Interviewer: What are we starting from, and how does it sit?

The target is RsmD, a 16S rRNA methyltransferase from Planctomycetota: MKRKSSRENAKADRLPRGRTRHSTVTELKIIGGKFRGSKLNYAGDQRVRPMKHRVREAIFNLLGTEVENKHIFDLFAGTGALGLEALSRGAAQATFIERHFPTARVIQKNVDQLDVGQSTEIIRADTFFWVEHRLEATDSPWMVFCCPPYDFYVQRQSQVLSLVQTMMERAVDQSVVCVESDERFNFGLLPEPDSWDVRNYAPAVVGIWRKEIAGA

The starting design is a 91-residue minibinder: GEVEVLLKAEIPAKKKNYNLIYEKIYEALKDYLDDDEMDEVVTKSHLIFADKLKDGTTYEPIEADFKDVLVVIYFKVINGILHLEVEVTEK

The predicted pose of the binder on its target:
Amino acid sequence: MKRKSSRENAKADRLPRGRTRHSTVTELKIIGGKFRGSKLNYAGDQRVRPMKHRVREAIFNLLGTEVENKHIFDLFAGTGALGLEALSRGAAQATFIERHFPTARVIQKNVDQLDVGQSTEIIRADTFFWVEHRLEATDSPWMVFCCPPYDFYVQRQSQVLSLVQTMMERAVDQSVVCVESDERFNFGLLPEPDSWDVRNYAPAVVGIWRKEIAGA
Amino acid sequence: GEVEVLLKAEIPAKKKNYNLIYEKIYEALKDYLDDDEMDEVVTKSHLIFADKLKDGTTYEPIEADFKDVLVVIYFKVINGILHLEVEVTEK
């Protein structure tokens, strides 16, 4: 019996991709900046859920002009909405990390649609592996979005904490790290716990950390 | 089971082509592997790219032994061209 037949049967047991919410054009759009109002492609795959418009707007209101000229790391990119929003608001470049190939193809389509290909890199990798083995230090200030599925903060907590610590250690002055979780995660476990600006946008909880400028 | 060759490709061994190489591996294997299995294969492939696909190199094959299939991927660089071969053996 061929494995291909077994996998086709397993796929047939899932909800059809074109049924109801999966086949409906879902409005996901850029909120501010030079691409404000542009609609983003979104496959409707329930496994990849975009951050709600409300939460994305709140994050960028907190960040303000700090996004300008940063190198964005969208570590669990999903639809790419965070990194693309940042590019719209003046980020210098964005690195998107997304392990799921169909999802990464949607990010590429959005990059092409916004004509930001010269400012982007899409990495098809597991984020924990890529940060541990492939991330290289740069002299450019970063803006890091660490917005994994909320269950990772419970089920893979030590890996998430190590990832956040690595980004905080490798980033240069004027860099920013943004984490998003739900209310199950104790933000007191983050490195430098007293240095995070923690805001509750239930069910989302957002933390922002800013690297101090040395010698000020 | 019998070895099936899913892909033989020749791609210039340049960094700008790394995403293309990953896409070809994905397309060859997507009907055999679930997302977690695919992620394991891709992760092992990243280790090969750490050596920058050096000309004249025959890399150790990537082997991923899953419940229902064995995956083997060969990387050989000849005159600046990656010769990529993807094989499966169904169990």

Designer: Two binder helices form the interface. The first lies against the target's F101, P102 and R105 and reaches its I122 and R124. The second runs from the target's R47 and R99 past D126 to F129. All structures and binding effects here are computed predictions, not measurements.

Interviewer: In the binder's second helix, T43 rests on target F129. After T43N, does the binder bind more or less avidly?

Designer: Far more avidly, the prediction suggests, so this variant becomes the reference, on which further mutations are made. N43 still rests on target F129, while binder H46 leaves that ring and binder A50 meets target R134. These small shifts don't clearly explain so large a gain.

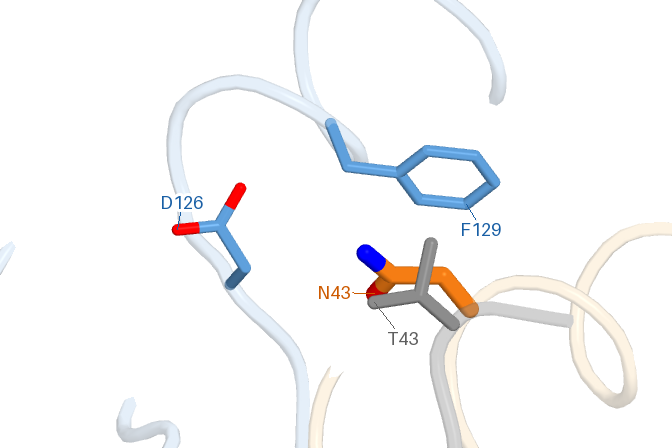
T43N beside target D126 and F129, with the old side chain gray, the new one orange and target residues blue. Each close-up shows one of several predicted models, with close polar atoms joined by dashes; the text follows the consensus of the predictions, so the two can differ.

Interviewer: Binder Y26, in the first helix, lies against target F101 and P102. Is Y26D expected to enhance or reduce affinity?

Designer: It is expected to reduce it greatly, and no reliable bound arrangement emerges. A small, charged aspartate probably cannot replace an aromatic ring on that nonpolar patch. Y26 stays.

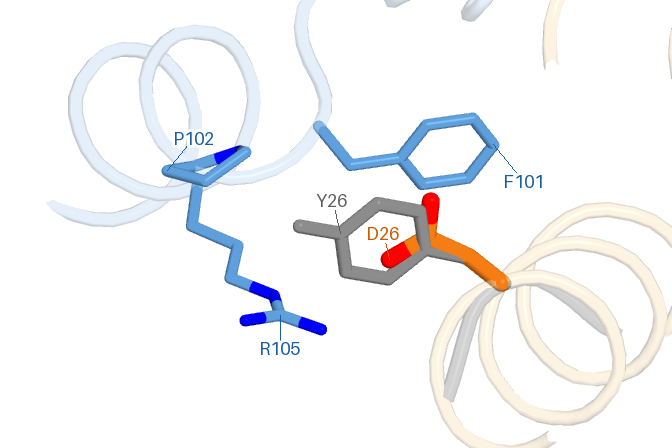
Y26D with target F101, P102 and R105.

Interviewer: Binder D36, in the second helix, forms a salt bridge with target R99. Explain what D36E does to binding.

Designer: It leaves predicted binding about the same, so D36 stays. The longer glutamate finds no lasting contact, which suggests this bridge contributes little.

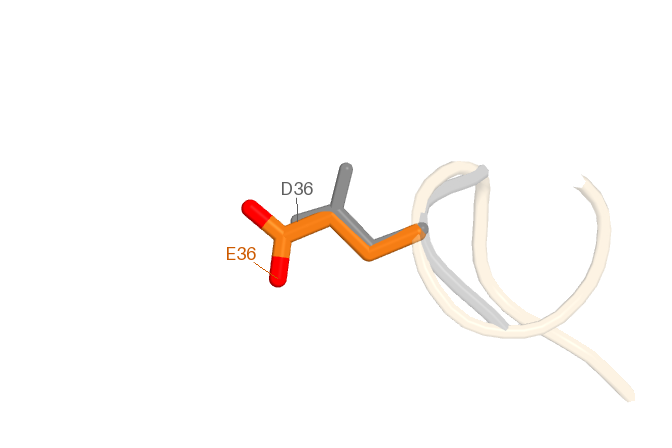
D36E, with no target residue near enough to show.

Interviewer: Binder E23, in the first helix, touches target F101 and pairs with target R105 and R124. Is binding more or less avid after E23L?

Designer: Much less avid, by prediction, and the variant cannot be placed on the target with confidence. Leucine presumably fails because it cannot balance the arginines' charge. We keep E23.

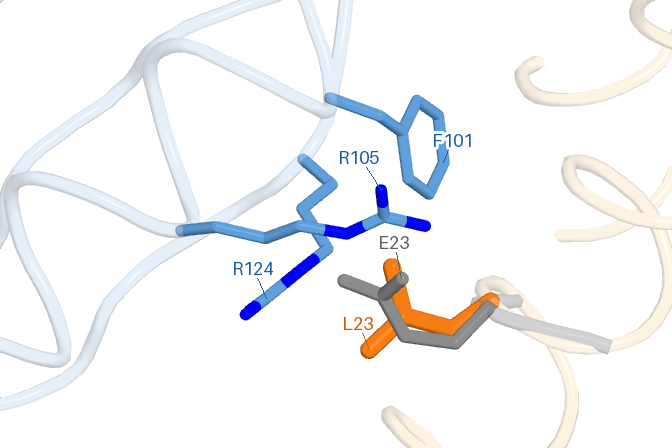
E23L with target F101, R105 and R124.

Interviewer: Binder Y18, also in the first helix, has no consistent target contact. Should Y18E raise or lower affinity?

Designer: It is expected to raise it greatly, and this becomes the reference. E18 forms a salt bridge with target R134, the likely source of the gain. Binder A50 eases off that arginine, while binder Y32 reaches target K2 and R3, and binder E37 also pairs with that R3.

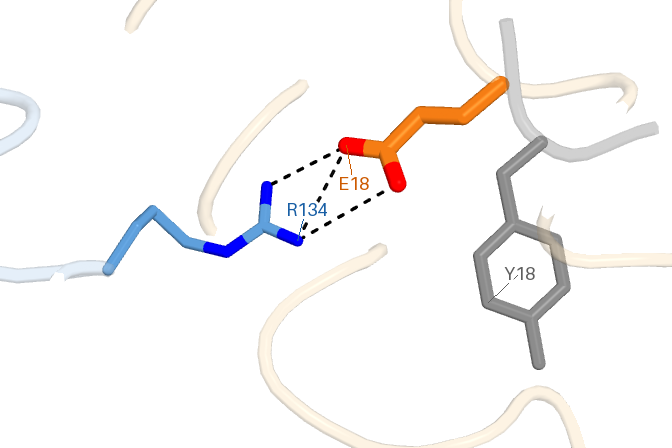
Y18E with target R134.

Interviewer: Binder A50, in the second helix, now only grazes target R134. What does A50I do?

Designer: It severely impairs predicted binding, so A50 stays. Isoleucine makes no stable contact, and the interface shifts: binder Y22 and F49 engage target R134, binder N43 hydrogen-bonds to the backbone of target D126, and binder N19 stops leaning on target R124. Those changes don't readily account for the loss.

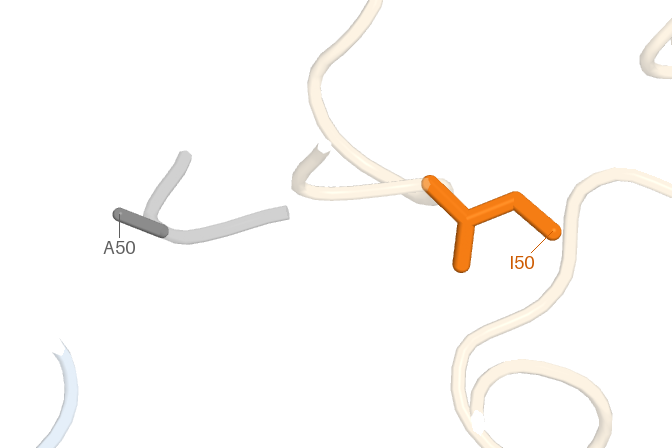
A50I, with no target residue near enough to show.

Interviewer: Back to binder E23, set against target F101 and bridging target R105 and R124. Does E23M bind more or less avidly?

Designer: Far less avidly, it seems from the prediction, so the reference stands. Methionine touches target F101 and R105, but the salt bridges vanish and binder Y26 loses its contact with that arginine. As with leucine, nonpolar contact appears unable to replace charge.

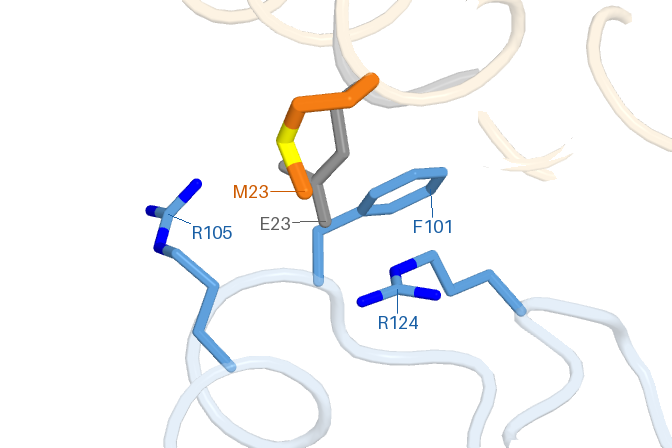
E23M with target F101, R105 and R124.

Interviewer: Binder D39, in the second helix, pairs with target R99 and lies near the similarly charged target D126. Is D39T enhancing or reducing?

Designer: It is expected to enhance affinity, and it joins the reference. Threonine hydrogen-bonds to target R99 and rests against target D126. A small neutral side chain probably removes the repulsion while keeping a polar link to the arginine.

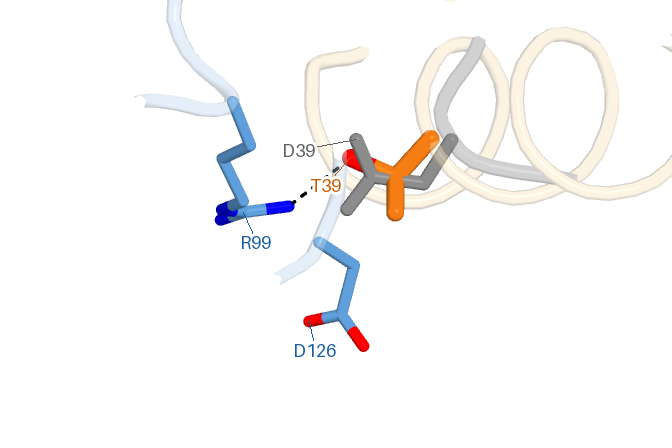
D39T with target R99 and D126.

Interviewer: Binder K52 sits in a loop, without a regular partner on the target. Explain the effect of K52G.

Designer: Modelled binding is essentially unchanged, and K52 stays. Glycine has no partner either. Binder D35 loses its salt bridge to target R47, and the backbone of binder F49 its hydrogen bond to target R134, apparently at little cost.

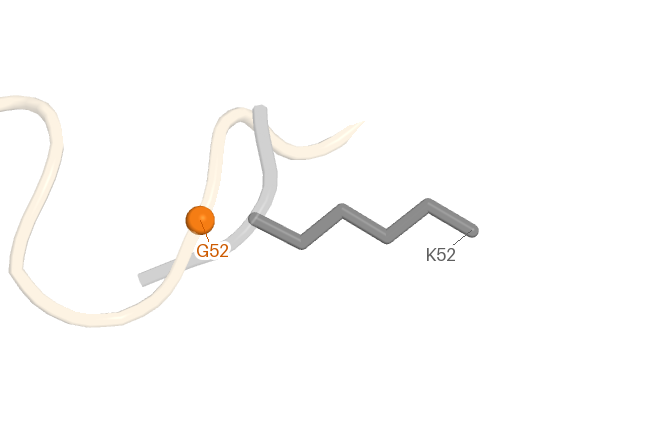
K52G, with no target residue near enough to show.

Interviewer: Take binder A50 again, just brushing target R134. More or less avid after A50Q?

Designer: Apparently neither; predicted binding looks unchanged, so we keep alanine. Glutamine hydrogen-bonds to the backbone of target H133, perhaps gaining no more than it gives up in bonds to water.

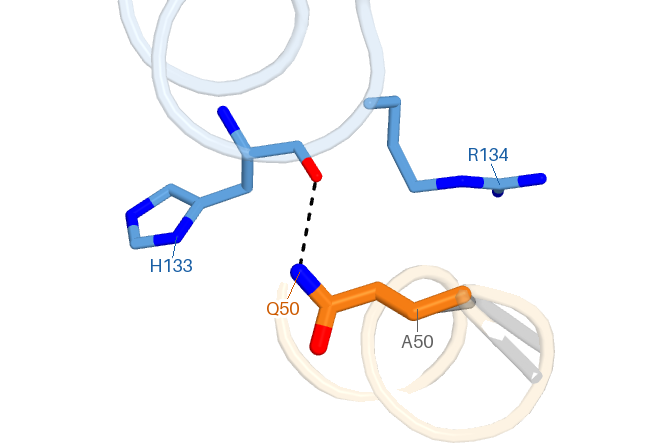
A50Q with target H133 and R134.

Interviewer: Binder E90, in the fourth strand, makes no persistent target contact. Would E90D enhance or reduce affinity?

Designer: It is expected to do neither, and E90 stays. Aspartate only skims target M1, so this position is probably too peripheral for such a mild swap to matter.

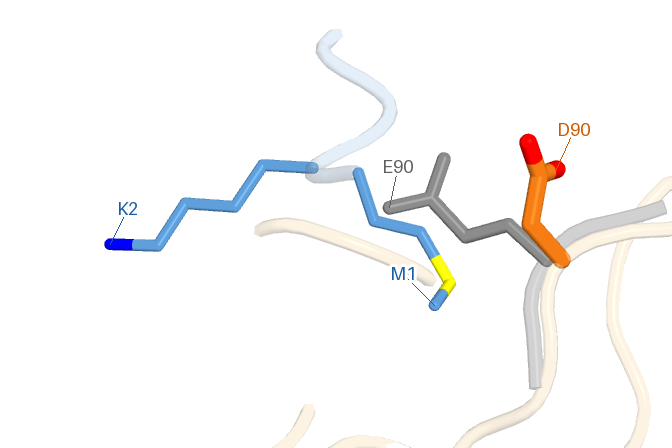
E90D with target M1 and K2.

Interviewer: Binder N43 sits against target F129. What does N43L do to binding?

Designer: It sharply impairs computed binding, leaving no trustworthy pose, so N43 stays. Leucine might seem suited to an aromatic neighbor, but asparagine outperforms both it and threonine. Its shape and polarity may fit better beside target D126.

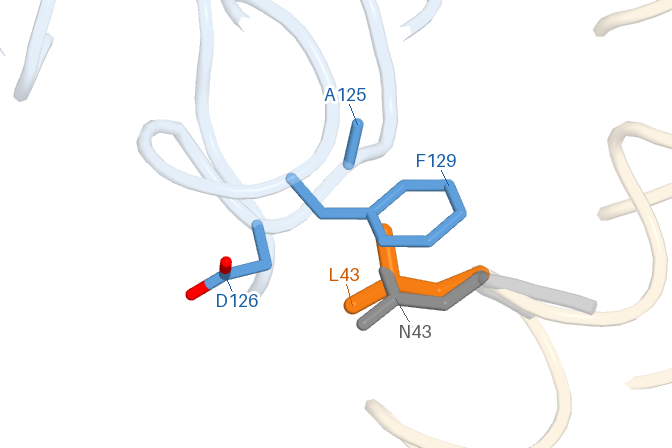
N43L with target A125, D126 and F129.

Interviewer: Binder E18 pairs with target R134. After E18Y, is binding more or less avid?

Designer: Far less avid, as modelled, so E18 stays. Tyrosine again finds no steady partner. Binder A50 returns to target R134, but binder H46 loses its packing there, and binder Y26 leaves target P102. This reversal supports the importance of the salt bridge.

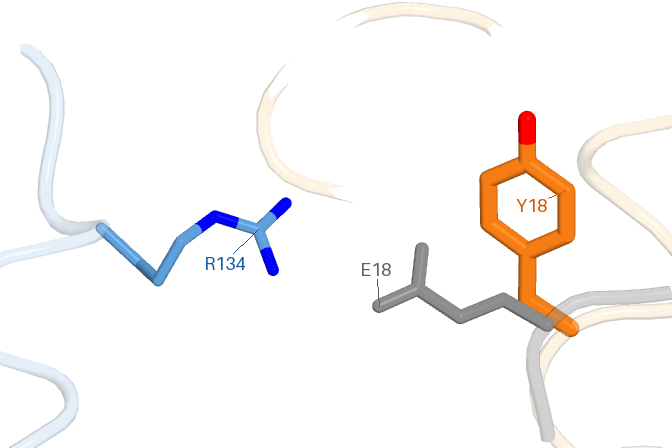
E18Y with target R134.

Interviewer: Binder T39 hydrogen-bonds to target R99 and touches target D126. Is T39K expected to strengthen or weaken binding?

Designer: It is expected to weaken it greatly, with no dependable placement on the target. Lysine could in principle pair with the aspartate, but it is long and may be repelled by the arginine. We keep T39.

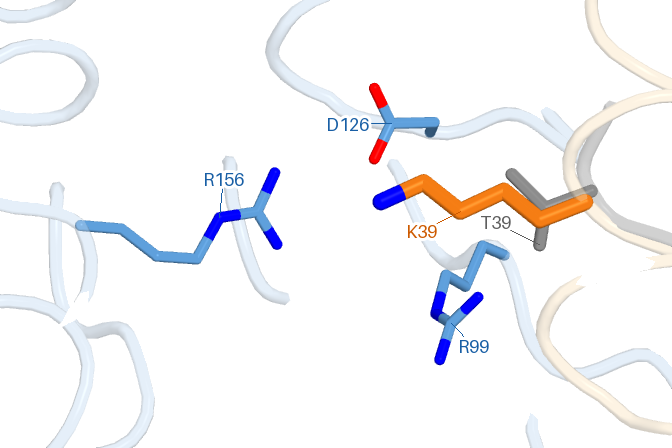
T39K with target R99, D126 and R156.

Interviewer: Binder H46, in the second helix, touches target A125 and R134, and hydrogen-bonds to that arginine and to the backbone of target R124. Explain what H46Y does.

Designer: It greatly impairs predicted binding, so H46 stays. Tyrosine touches target I123, R124, A125, W130 and R134 and keeps the backbone bonds at this position. However, target R134 loses its hydrogen bonds to the histidine side chain and to the backbone of binder F49. The larger ring may disturb that polar network.

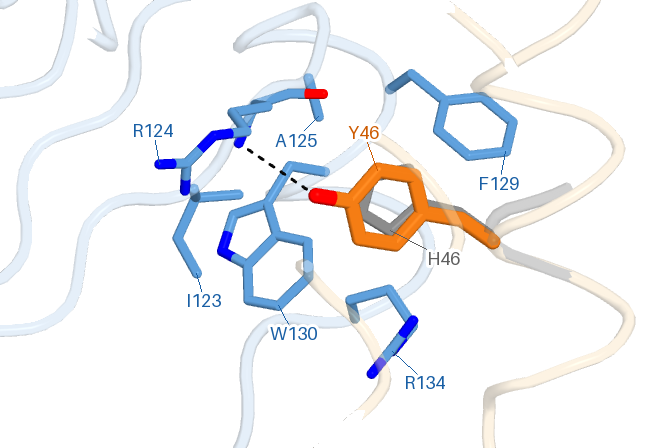
H46Y with target I123, R124, A125, F129, W130 and R134.

Interviewer: Binder D31, in the first helix, forms a salt bridge with target K2. Does D31P bind more or less avidly?

Designer: Apparently neither; computed binding is about level, and D31 stays. Proline has no lasting target contact, binder Y26 slips off target P102, and binder F49 loses its bond to target R134. The salt bridge seems dispensable.

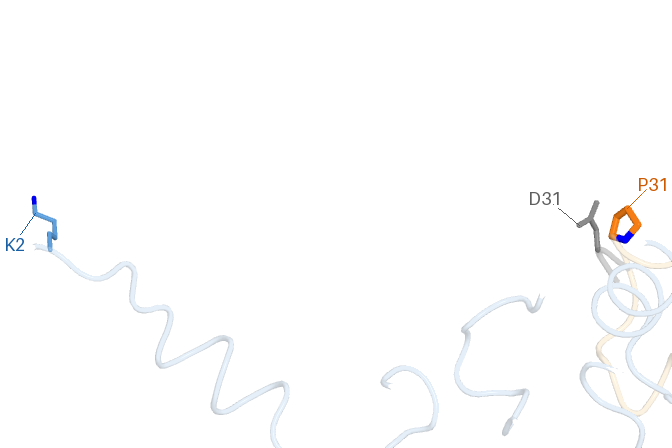
D31P with target K2.

Interviewer: Which design comes out best overall?

Designer: The reference carrying Y18E, D39T and T43N. It is predicted to bind far better than the start, with a confidently modelled interface.

Its sequence is: GEVEVLLKAEIPAKKKNENLIYEKIYEALKDYLDDDEMTEVVNKSHLIFADKLKDGTTYEPIEADFKDVLVVIYFKVINGILHLEVEVTEK

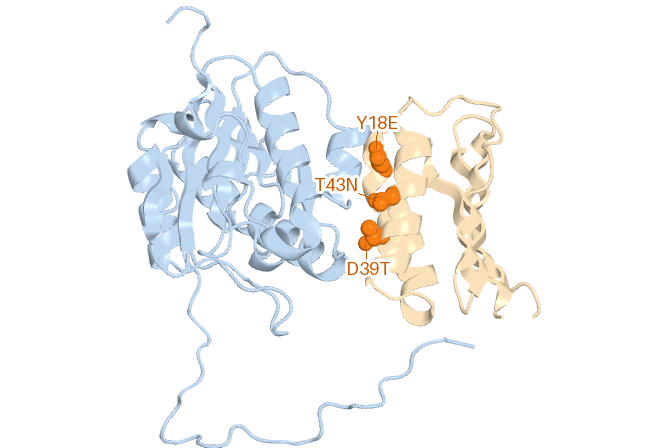
The final complex, with the target pale blue, the binder pale orange and side chains that differ from the start as orange spheres.

Interviewer: So what does this target want from a binder?

Designer: The predictions favor glutamates facing its arginines: binder E18 for target R134, and binder E23 for target R105 and R124. They also favor an aromatic ring, binder Y26, over target F101 and P102. Along the binder's second helix, they prefer modestly sized polar side chains: neutral T39 between target R99 and D126, N43 against target F129, and H46 linking the target's R124 backbone to its R134.

They disfavor nonpolar replacements at binder position 23, aspartate at 26, aspartate or lysine at 39, leucine at 43, tyrosine at 18 or 46, and isoleucine at 50. The mutations at binder positions 31, 36, 52 and 90 matter little. Matching charge and shape at the central positions appears to count for more than simply touching more of the target.